Designing a minibinder for a Lokiarchaeota 4VR domain protein

The binder covers a largely helical surface of its target, the 4-vinyl reductase 4VR domain-containing protein from Candidatus Lokiarchaeota archaeon. Aromatic and aliphatic side chains make up much of this surface, with charged residues among them.

Target sequence: MSKDALKFFQSYVNEMIDVGGENLPKSISSRLGAKLAKIYKKAGICDIIVGLKKSYEVLKSIPEINETNENSLEVKIQYDECFCPIGGDPDPNNPEKGKIIQESICIPYTIGFLNEFNPNYNYDGAVEQCILSSGQKTCKYVLHRTLKEENNNHY

Starting binder sequence: DAHLDFVDAYEREVKAKGGPQEALEFLDFTREELRAAGGNSKARKAIFGLAMIFVYMMVEFWDEEHNN

A model of the two together, with the target as the first chain:
Amino acid sequence: MSKDALKFFQSYVNEMIDVGGENLPKSISSRLGAKLAKIYKKAGICDIIVGLKKSYEVLKSIPEINETNENSLEVKIQYDECFCPIGGDPDPNNPEKGKIIQESICIPYTIGFLNEFNPNYNYDGAVEQCILSSGQKTCKYVLHRTLKEENNNHY
Amino acid sequence: DAHLDFVDAYEREVKAKGGPQEALEFLDFTREELRAAGGNSKARKAIFGLAMIFVYMMVEFWDEEHNN
Repeated sequence: MSKDALKFFQSYVNEMIDVGGENLPKSISSRLGAKLAKIYKKAGICDIIVGLKKSYEVLKSIPEINETNENSLEVKIQYDECFCPIGGDPDPNNPEKGKIIQESICIPYTIGFLNEFNPNYNYDGAVEQCILSSGQKTCKYVLHRTLKEENNNHY
Repeated sequence: DAHLDFVDAYEREVKAKGGPQEALEFLDFTREELRAAGGNSKARKAIFGLAMIFVYMMVEFWDEEHNN
């Protein structure tokens, strides 16, 4: 199966990175993650770990998720090859590409998913390893949550 | 709008093969986001590229599950 269609869509991501502007891809990625979480919840997936695993399996990856403590997760994502579904092949002439995709797309997407799935918490996270930066076949995220404090807004 | 036409055509192909509901819901979401972006070419390109990557991967994952 050719990757030509996927690379076509990735060209739009590469153009977005080249012209700059971080808030737009962050906002869009967060909303996409939240949409996926809504779909999974409607389908009856109740366990956030199960949902998170499914979200990575859709990307043709093998996820390993470890609860390091009550409020922290470590996610390791194994791919068959050094090829990111979002960013494509590693680019040795643009080593910053991986960082931009992680910060503007991967993390906001994952956080958007988690915040929708478990709205009583605020999630944050960081990528510890990315195939676009390392040239290896593994991404690694560390994720943390804090209990959401509801502000009383007049309505 | 070329992006909206692409989304509609892609949706027809996914429906014709009996493809996954999550991909169809993402296509609906993509259409809504593209319309909301209006004349903002930068936003439309970002929406299209990002959303269609996930739609593509959902369809490919589904295809491997059902056509093994």

The 68-residue binder meets the target mainly through its second and third helices. Each round alters the template, meaning the best design so far, and every change is made in the binder. All structures and shifts in binding described here come from computation, not from experiment.

Round 1. What does Met52Phe, in the third helix, do to binding?

Prediction: Affinity is expected to stay about the same. Methionine and phenylalanine both rest against target Phe9, so a ring seems to offer no advantage here. The starting design remains the template.

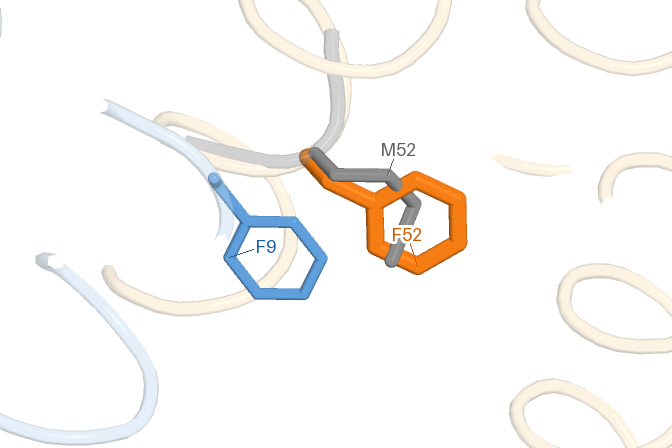
Met52Phe beside target Phe9, with the old side chain in gray, the new one in orange and the target in blue. These views use one predicted model apiece and draw its polar contacts as dashes; the discussion ignores those that don't recur across predictions.

Round 2. What happens when Phe29Asp, Lys45Glu and Tyr56Ile are made together?

Prediction: Predicted affinity decreases sharply, and the changes are dropped. Binder Asp29 forms a salt bridge with target Lys35 but gives up the ring's contacts with Arg31 and Leu32. Binder Glu45 loses the salt bridge to target Glu15, bringing like charges together, while binder Ile56 trades target Ala5 and Leu6 for Met1. Any of these could contribute.

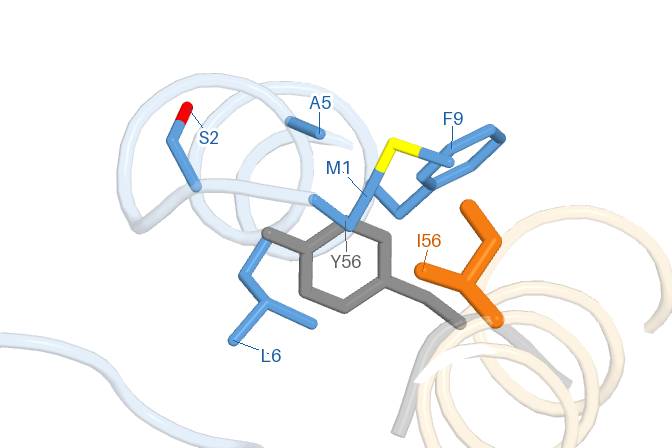
Tyr56Ile with target Met1, Ala5, Leu6 and Phe9.

Round 3. How does the design respond to Phe26Tyr in the second helix?

Prediction: Predicted affinity increases. The ring still lies against target Leu32, Lys35, Leu36 and Ile39, and its new hydroxyl forms a hydrogen bond to the backbone of Leu32. Adding a polar bond while preserving the packing probably explains the gain, even though binder Glu25 loses its salt bridge to target Lys35. This variant becomes the template.

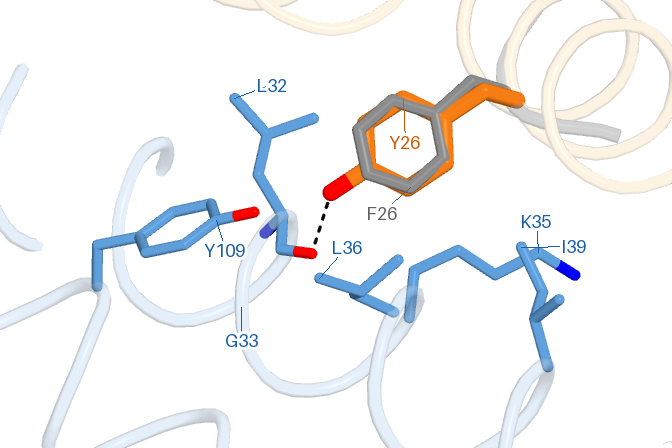
Phe26Tyr with target Leu32, Lys35, Leu36 and Ile39.

Round 4. What follows from Met57Tyr, late in the third helix?

Prediction: Predicted affinity holds steady, and the template keeps methionine. Tyrosine retains target Leu6, Leu59 and Lys60 and exchanges Met1 for Val58 and Pro85, apparently an even trade.

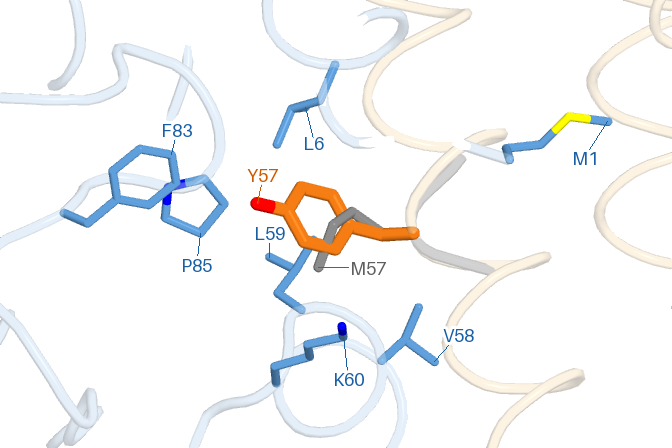
Met57Tyr with target Leu6, Val58, Leu59, Lys60 and Pro85.

Round 5. What is the joint effect of Glu22Asp, Glu25Leu and Leu50Ala?

Prediction: The set is expected to reduce affinity and is not kept. Binder Leu50 sits against target Val13, Ile28 and Ile105, a hydrophobic patch that alanine scarcely reaches. Binder Asp22 and Leu25 both touch target Ile39, but the salt bridge from position 25 to target Lys42 is gone. The uncovered patch is a plausible cause, though the lost charge pair may also matter.

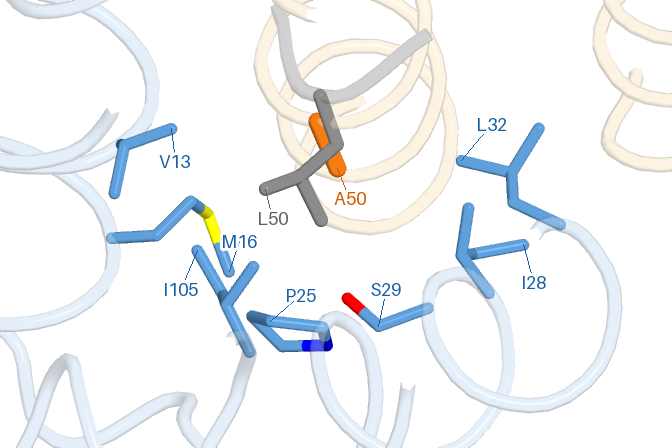
Leu50Ala with target Val13, Ile28 and Ile105.

Round 6. How do Ala43Ile, Phe54Tyr and Met57Ala, all in the third helix, fare?

Prediction: Little difference in affinity is expected, so the template stands. Binder Ile43 gains a hold on target Leu24, while binder Tyr54 lets go of target Leu32 and Ile86. Binder Ala57 meets only target Val58 in place of methionine's broad contacts. Gains and losses may cancel, or each may be small.

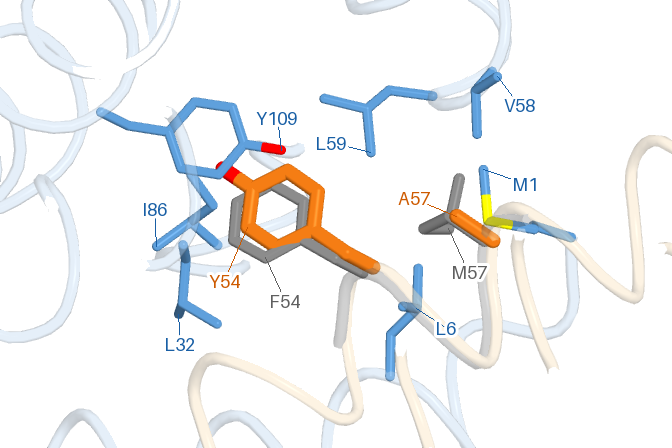
Met57Ala and Phe54Tyr with target Leu32, Val58, Leu59 and Tyr109.

Round 7. What does Leu50Trp do on its own?

Prediction: Predicted affinity decreases, and leucine stays. Tryptophan keeps target Ile105 and reaches Leu32, Ile86 and Tyr109, but leaves Val13 and Ile28. Meanwhile binder Ala51 and Phe54 lose their respective contacts with target Leu32 and Ile86. The bulky ring seems to displace its neighbors while fitting leucine's patch less well.

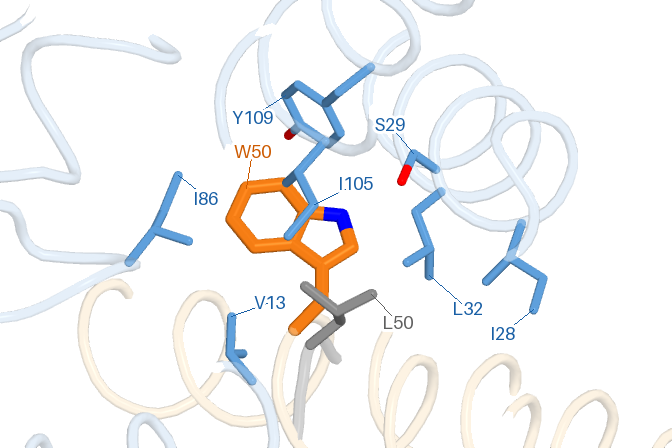
Leu50Trp with target Val13, Ile28, Leu32, Ile86, Ile105 and Tyr109.

Round 8. How does Phe54Met, a flexible chain in place of a ring, affect binding?

Prediction: Predicted affinity is essentially unchanged, as is the template. Methionine stays on target Leu59 and Tyr109 and loses Leu32 and Ile86, which suggests that this position does not need an aromatic ring.

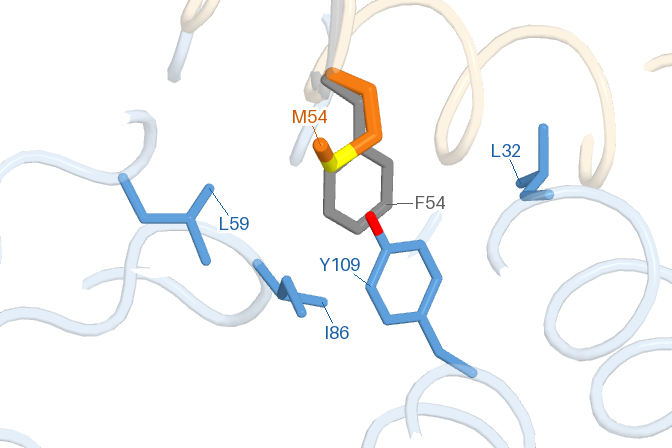
Phe54Met with target Leu32, Leu59, Ile86 and Tyr109.

Round 9. What comes of combining Phe29Glu, Ala46Tyr and Gly49Gln?

Prediction: These changes are expected to reduce affinity greatly and are discarded. The variant cannot be placed reliably on the target, so its contacts are unknown. In the template, binder Phe29 covers target Arg31, Leu32 and Lys35, binder Ala46 meets target Met16 and Leu24, and binder Gly49 lies near target Phe9, Tyr12 and Val13. Losing the ring or crowding either small position could be responsible.

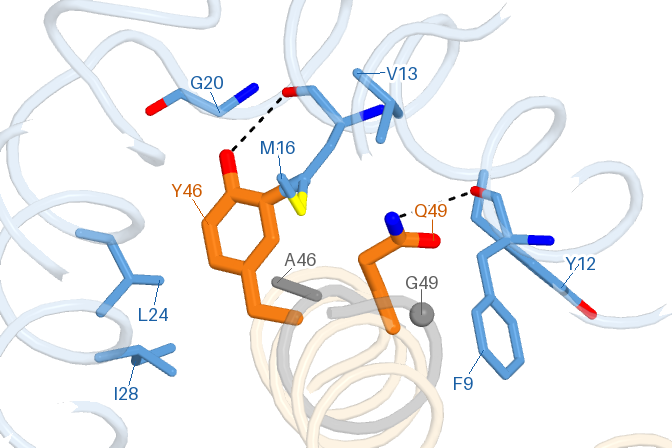
Ala46Tyr and Gly49Gln with target Phe9, Tyr12, Val13, Met16 and Leu24.

Round 10. Where do Tyr26Leu, Ala46Gly and Phe54Leu take the design?

Prediction: Together they are expected to enhance affinity, and all three enter the template. Yet each smaller residue touches less. Binder Leu26 loses the hydrogen bond and keeps only target Ile39, binder Gly46 merely grazes the surface, and binder Leu54 keeps only target Leu32. Elsewhere, binder Lys42 settles onto target Met16 and Leu24, and binder Glu22 onto target Ile39. Less bulk may let the helices seat differently, but no single change can be credited.

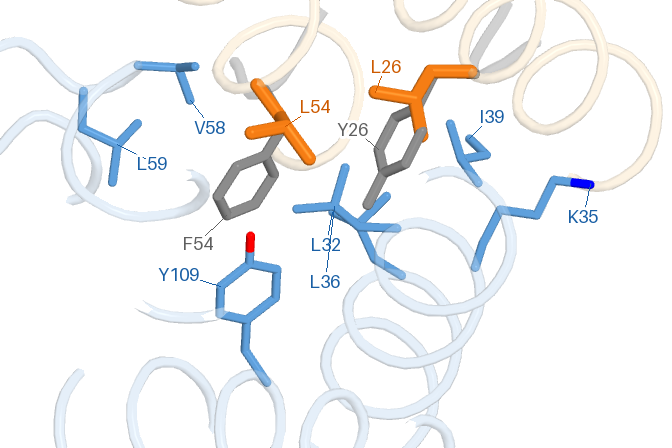
Tyr26Leu and Phe54Leu with target Leu32, Ile39, Leu59 and Tyr109.

Round 11. What happens when Lys45Asn removes a positive charge from the third helix?

Prediction: Affinity is expected to remain similar, and lysine is retained. Asparagine still leans on target Tyr12 and replaces the salt bridge to Glu15 with a hydrogen bond, which appears to be an adequate substitute.

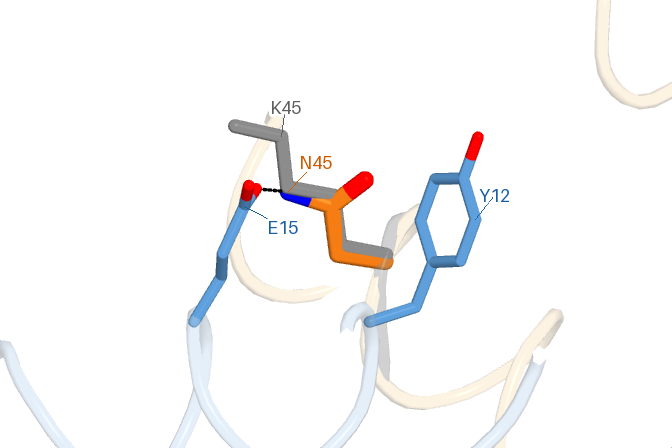
Lys45Asn with target Tyr12 and Glu15.

Round 12. What do Glu33Trp, Met57Trp and Met58Ile do as a group?

Prediction: Predicted affinity stays level, and none is adopted. Binder Trp33 swaps a salt bridge with target Arg31 for packing against Ile28, Arg31 and Leu32. Binder Trp57 reaches target Phe83 and hydrogen bonds to the backbone of Pro85, while binder Ile58 meets target Val58. Losses elsewhere, including binder Phe29 leaving target Leu32, may offset these additions.

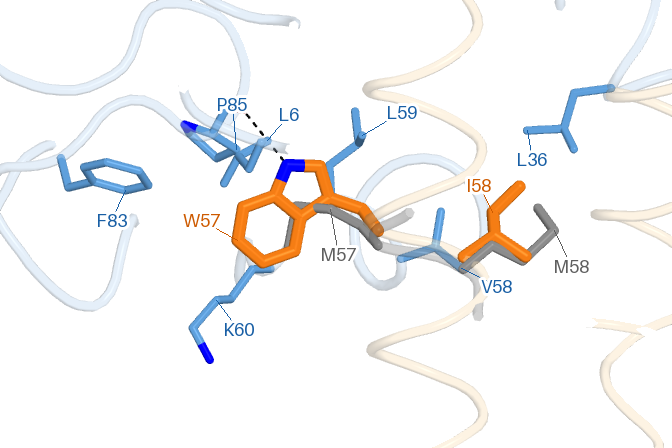
Met57Trp and Met58Ile with target Val58, Phe83 and Pro85.

Round 13. How does binding respond to Glu22Trp, Phe29Glu and Lys45Trp?

Prediction: Predicted affinity decreases, leaving the template as it is. Binder Trp22 shifts from target Ile39 to Tyr40, Ala43 and Lys54. Binder Glu29 holds only target Lys35, and binder Trp45 gains target Val19 but cannot form the salt bridge with Glu15. An acid at binder position 29 again accompanies a decline, although it is never tested alone.

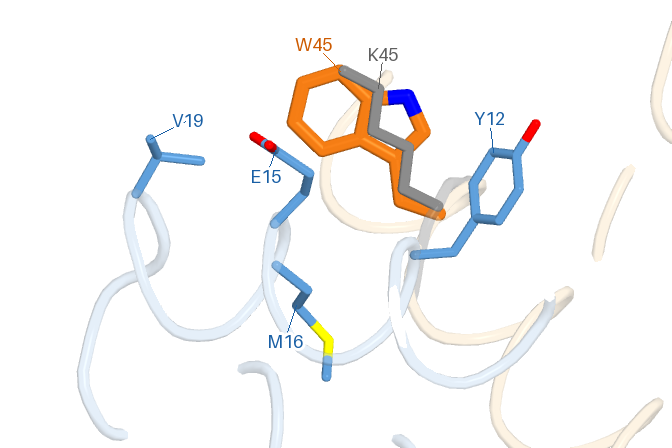
Lys45Trp with target Tyr12, Glu15 and Val19.

Round 14. What is the effect of Lys42Val, early in the binder's third helix?

Prediction: No real shift in affinity is expected, and the template keeps lysine. Both side chains contact target Met16, Val19 and Leu24, so lysine probably serves here through its hydrocarbon stem, a role valine can also fill.

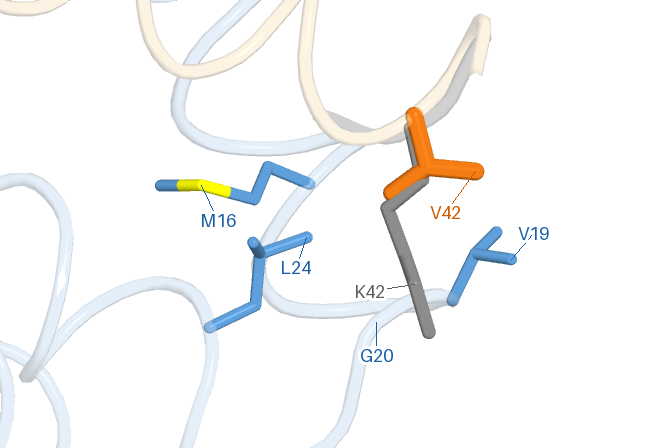
Lys42Val with target Met16, Val19 and Leu24.

Round 15. What does Phe61Tyr do toward the other end of that helix?

Prediction: Predicted affinity hardly moves, and the change is set aside. Either ring lies against target Glu57 and Val58. Unlike the hydroxyl added in round 3, this one finds no hydrogen bond partner on the target.

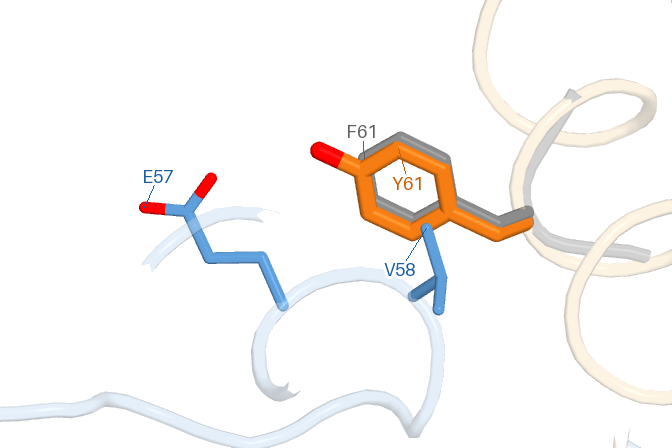
Phe61Tyr with target Glu57 and Val58.

Round 16. How do Glu22Met, Glu25Gln and Phe29Tyr play out in the second helix?

Prediction: The variant's predicted affinity is close to that of the template, which stays. Binder Met22 adds target Tyr40, while binder Gln25 keeps target Ile39 without the salt bridge to target Lys42. Binder Tyr29 loses target Arg31 but still covers Leu32 and Lys35, consistent with a ring suiting this site better than an acid.

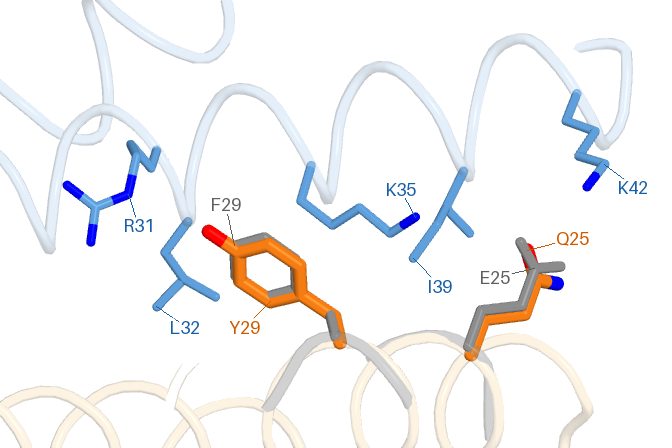
Phe29Tyr and Glu25Gln with target Arg31, Leu32, Lys35, Ile39 and Lys42.

Round 17. What happens when Leu54Asp puts a negative charge in the third helix?

Prediction: Affinity is expected to be much the same, so leucine remains. Aspartate leaves target Leu32 and forms a hydrogen bond with Tyr109. That bond may repay the usual cost of bringing a charge near hydrophobic residues.

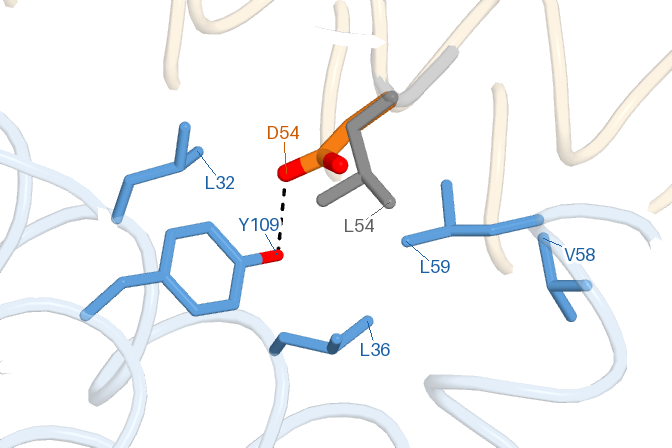
Leu54Asp with target Leu32 and Tyr109.

Round 18. What results from the aromatic trio Ile47Tyr, Ile53Tyr and Met57Phe?

Prediction: Predicted affinity decreases steeply, and the template is kept. Binder Tyr47 gains a hydrogen bond to target Arg31, and binder Tyr53 bonds to the backbone of target Pro85 and Ile86. However, binder Phe57 loses target Leu59, Lys60 and Pro85, and binder Lys42 lifts off target Met16 and Leu24. Since binder position 57 tolerates other rings, replacing the isoleucines is the likelier cause, though the contacts do not explain so large a drop.

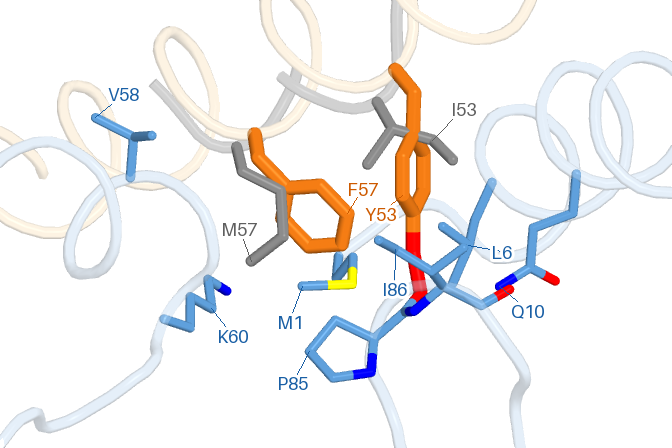
Ile53Tyr and Met57Phe with target Met1, Leu6, Lys60, Pro85 and Ile86.

Round 19. How does the design fare when Tyr56Gly removes a side chain entirely?

Prediction: Predicted affinity is about the same, and tyrosine stays. Glycine gives up the packing against target Ala5, Leu6 and Phe9 and a hydrogen bond to the backbone of Ser2. In possible compensation, binder Leu50 and Ile53 reach target Ile86, and binder Glu60 bonds to the backbone of target Met1.

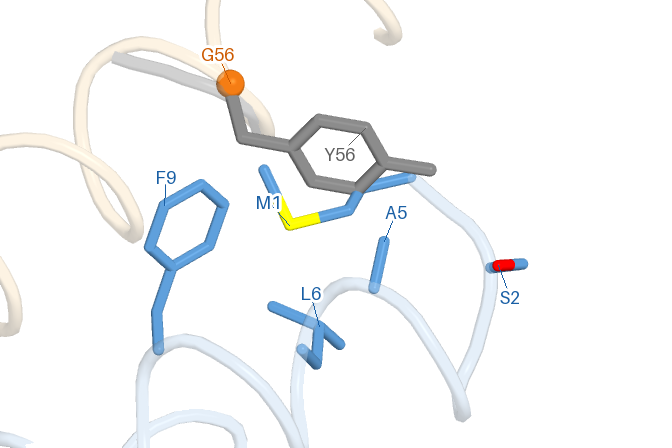
Tyr56Gly with target Met1, Ser2, Ala5, Leu6 and Phe9.

The best design is the template from round 10, which differs from the start by Phe26Leu, Ala46Gly and Phe54Leu. Its predicted affinity is far higher than that of the starting binder, and its interface is modelled with confidence.

Final binder sequence: DAHLDFVDAYEREVKAKGGPQEALELLDFTREELRAAGGNSKARKGIFGLAMILVYMMVEFWDEEHNN

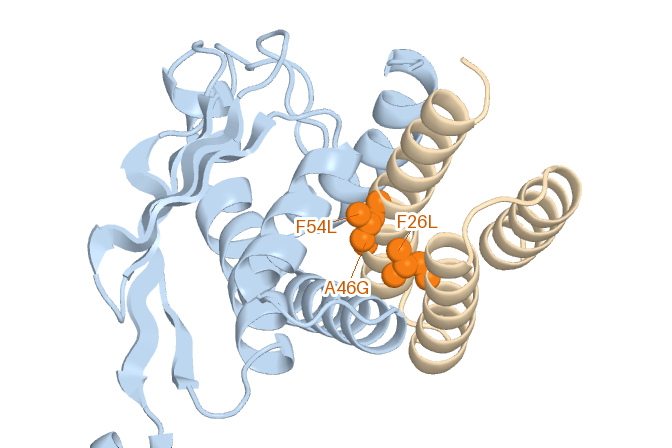
The final complex, with the target in pale blue, the binder in pale orange and the side chains that differ from the start as orange spheres.

For this target, the predictions favor a hydrophobic third helix with side chains of moderate size at its center. The clearest case is binder Leu50, on target Val13, Ile28 and Ile105, where tryptophan alone and alanine in combination both lower predicted affinity. Binder Ile47 and Ile53 flank it, and binder Phe48, never varied, covers target Phe8, Phe9 and Tyr12. Mostly on the evidence of combined changes, the predictions also favor an aromatic ring at binder position 29, over target Leu32 and Lys35, and lysine or asparagine at binder position 45 to partner target Glu15.

Binder Leu26, Gly46 and Leu54 are favored as a set, and in the starting background tyrosine is preferred to phenylalanine at position 26. Binder positions 42, 52, 54, 56, 57 and 61 each accept a single change with little predicted effect. The choices to avoid, with the caution that most appear only in groups, are a very small or very large residue at binder position 50, acids at 29 and 45, bulky residues at 46 and 49, and tyrosines at 47 and 53.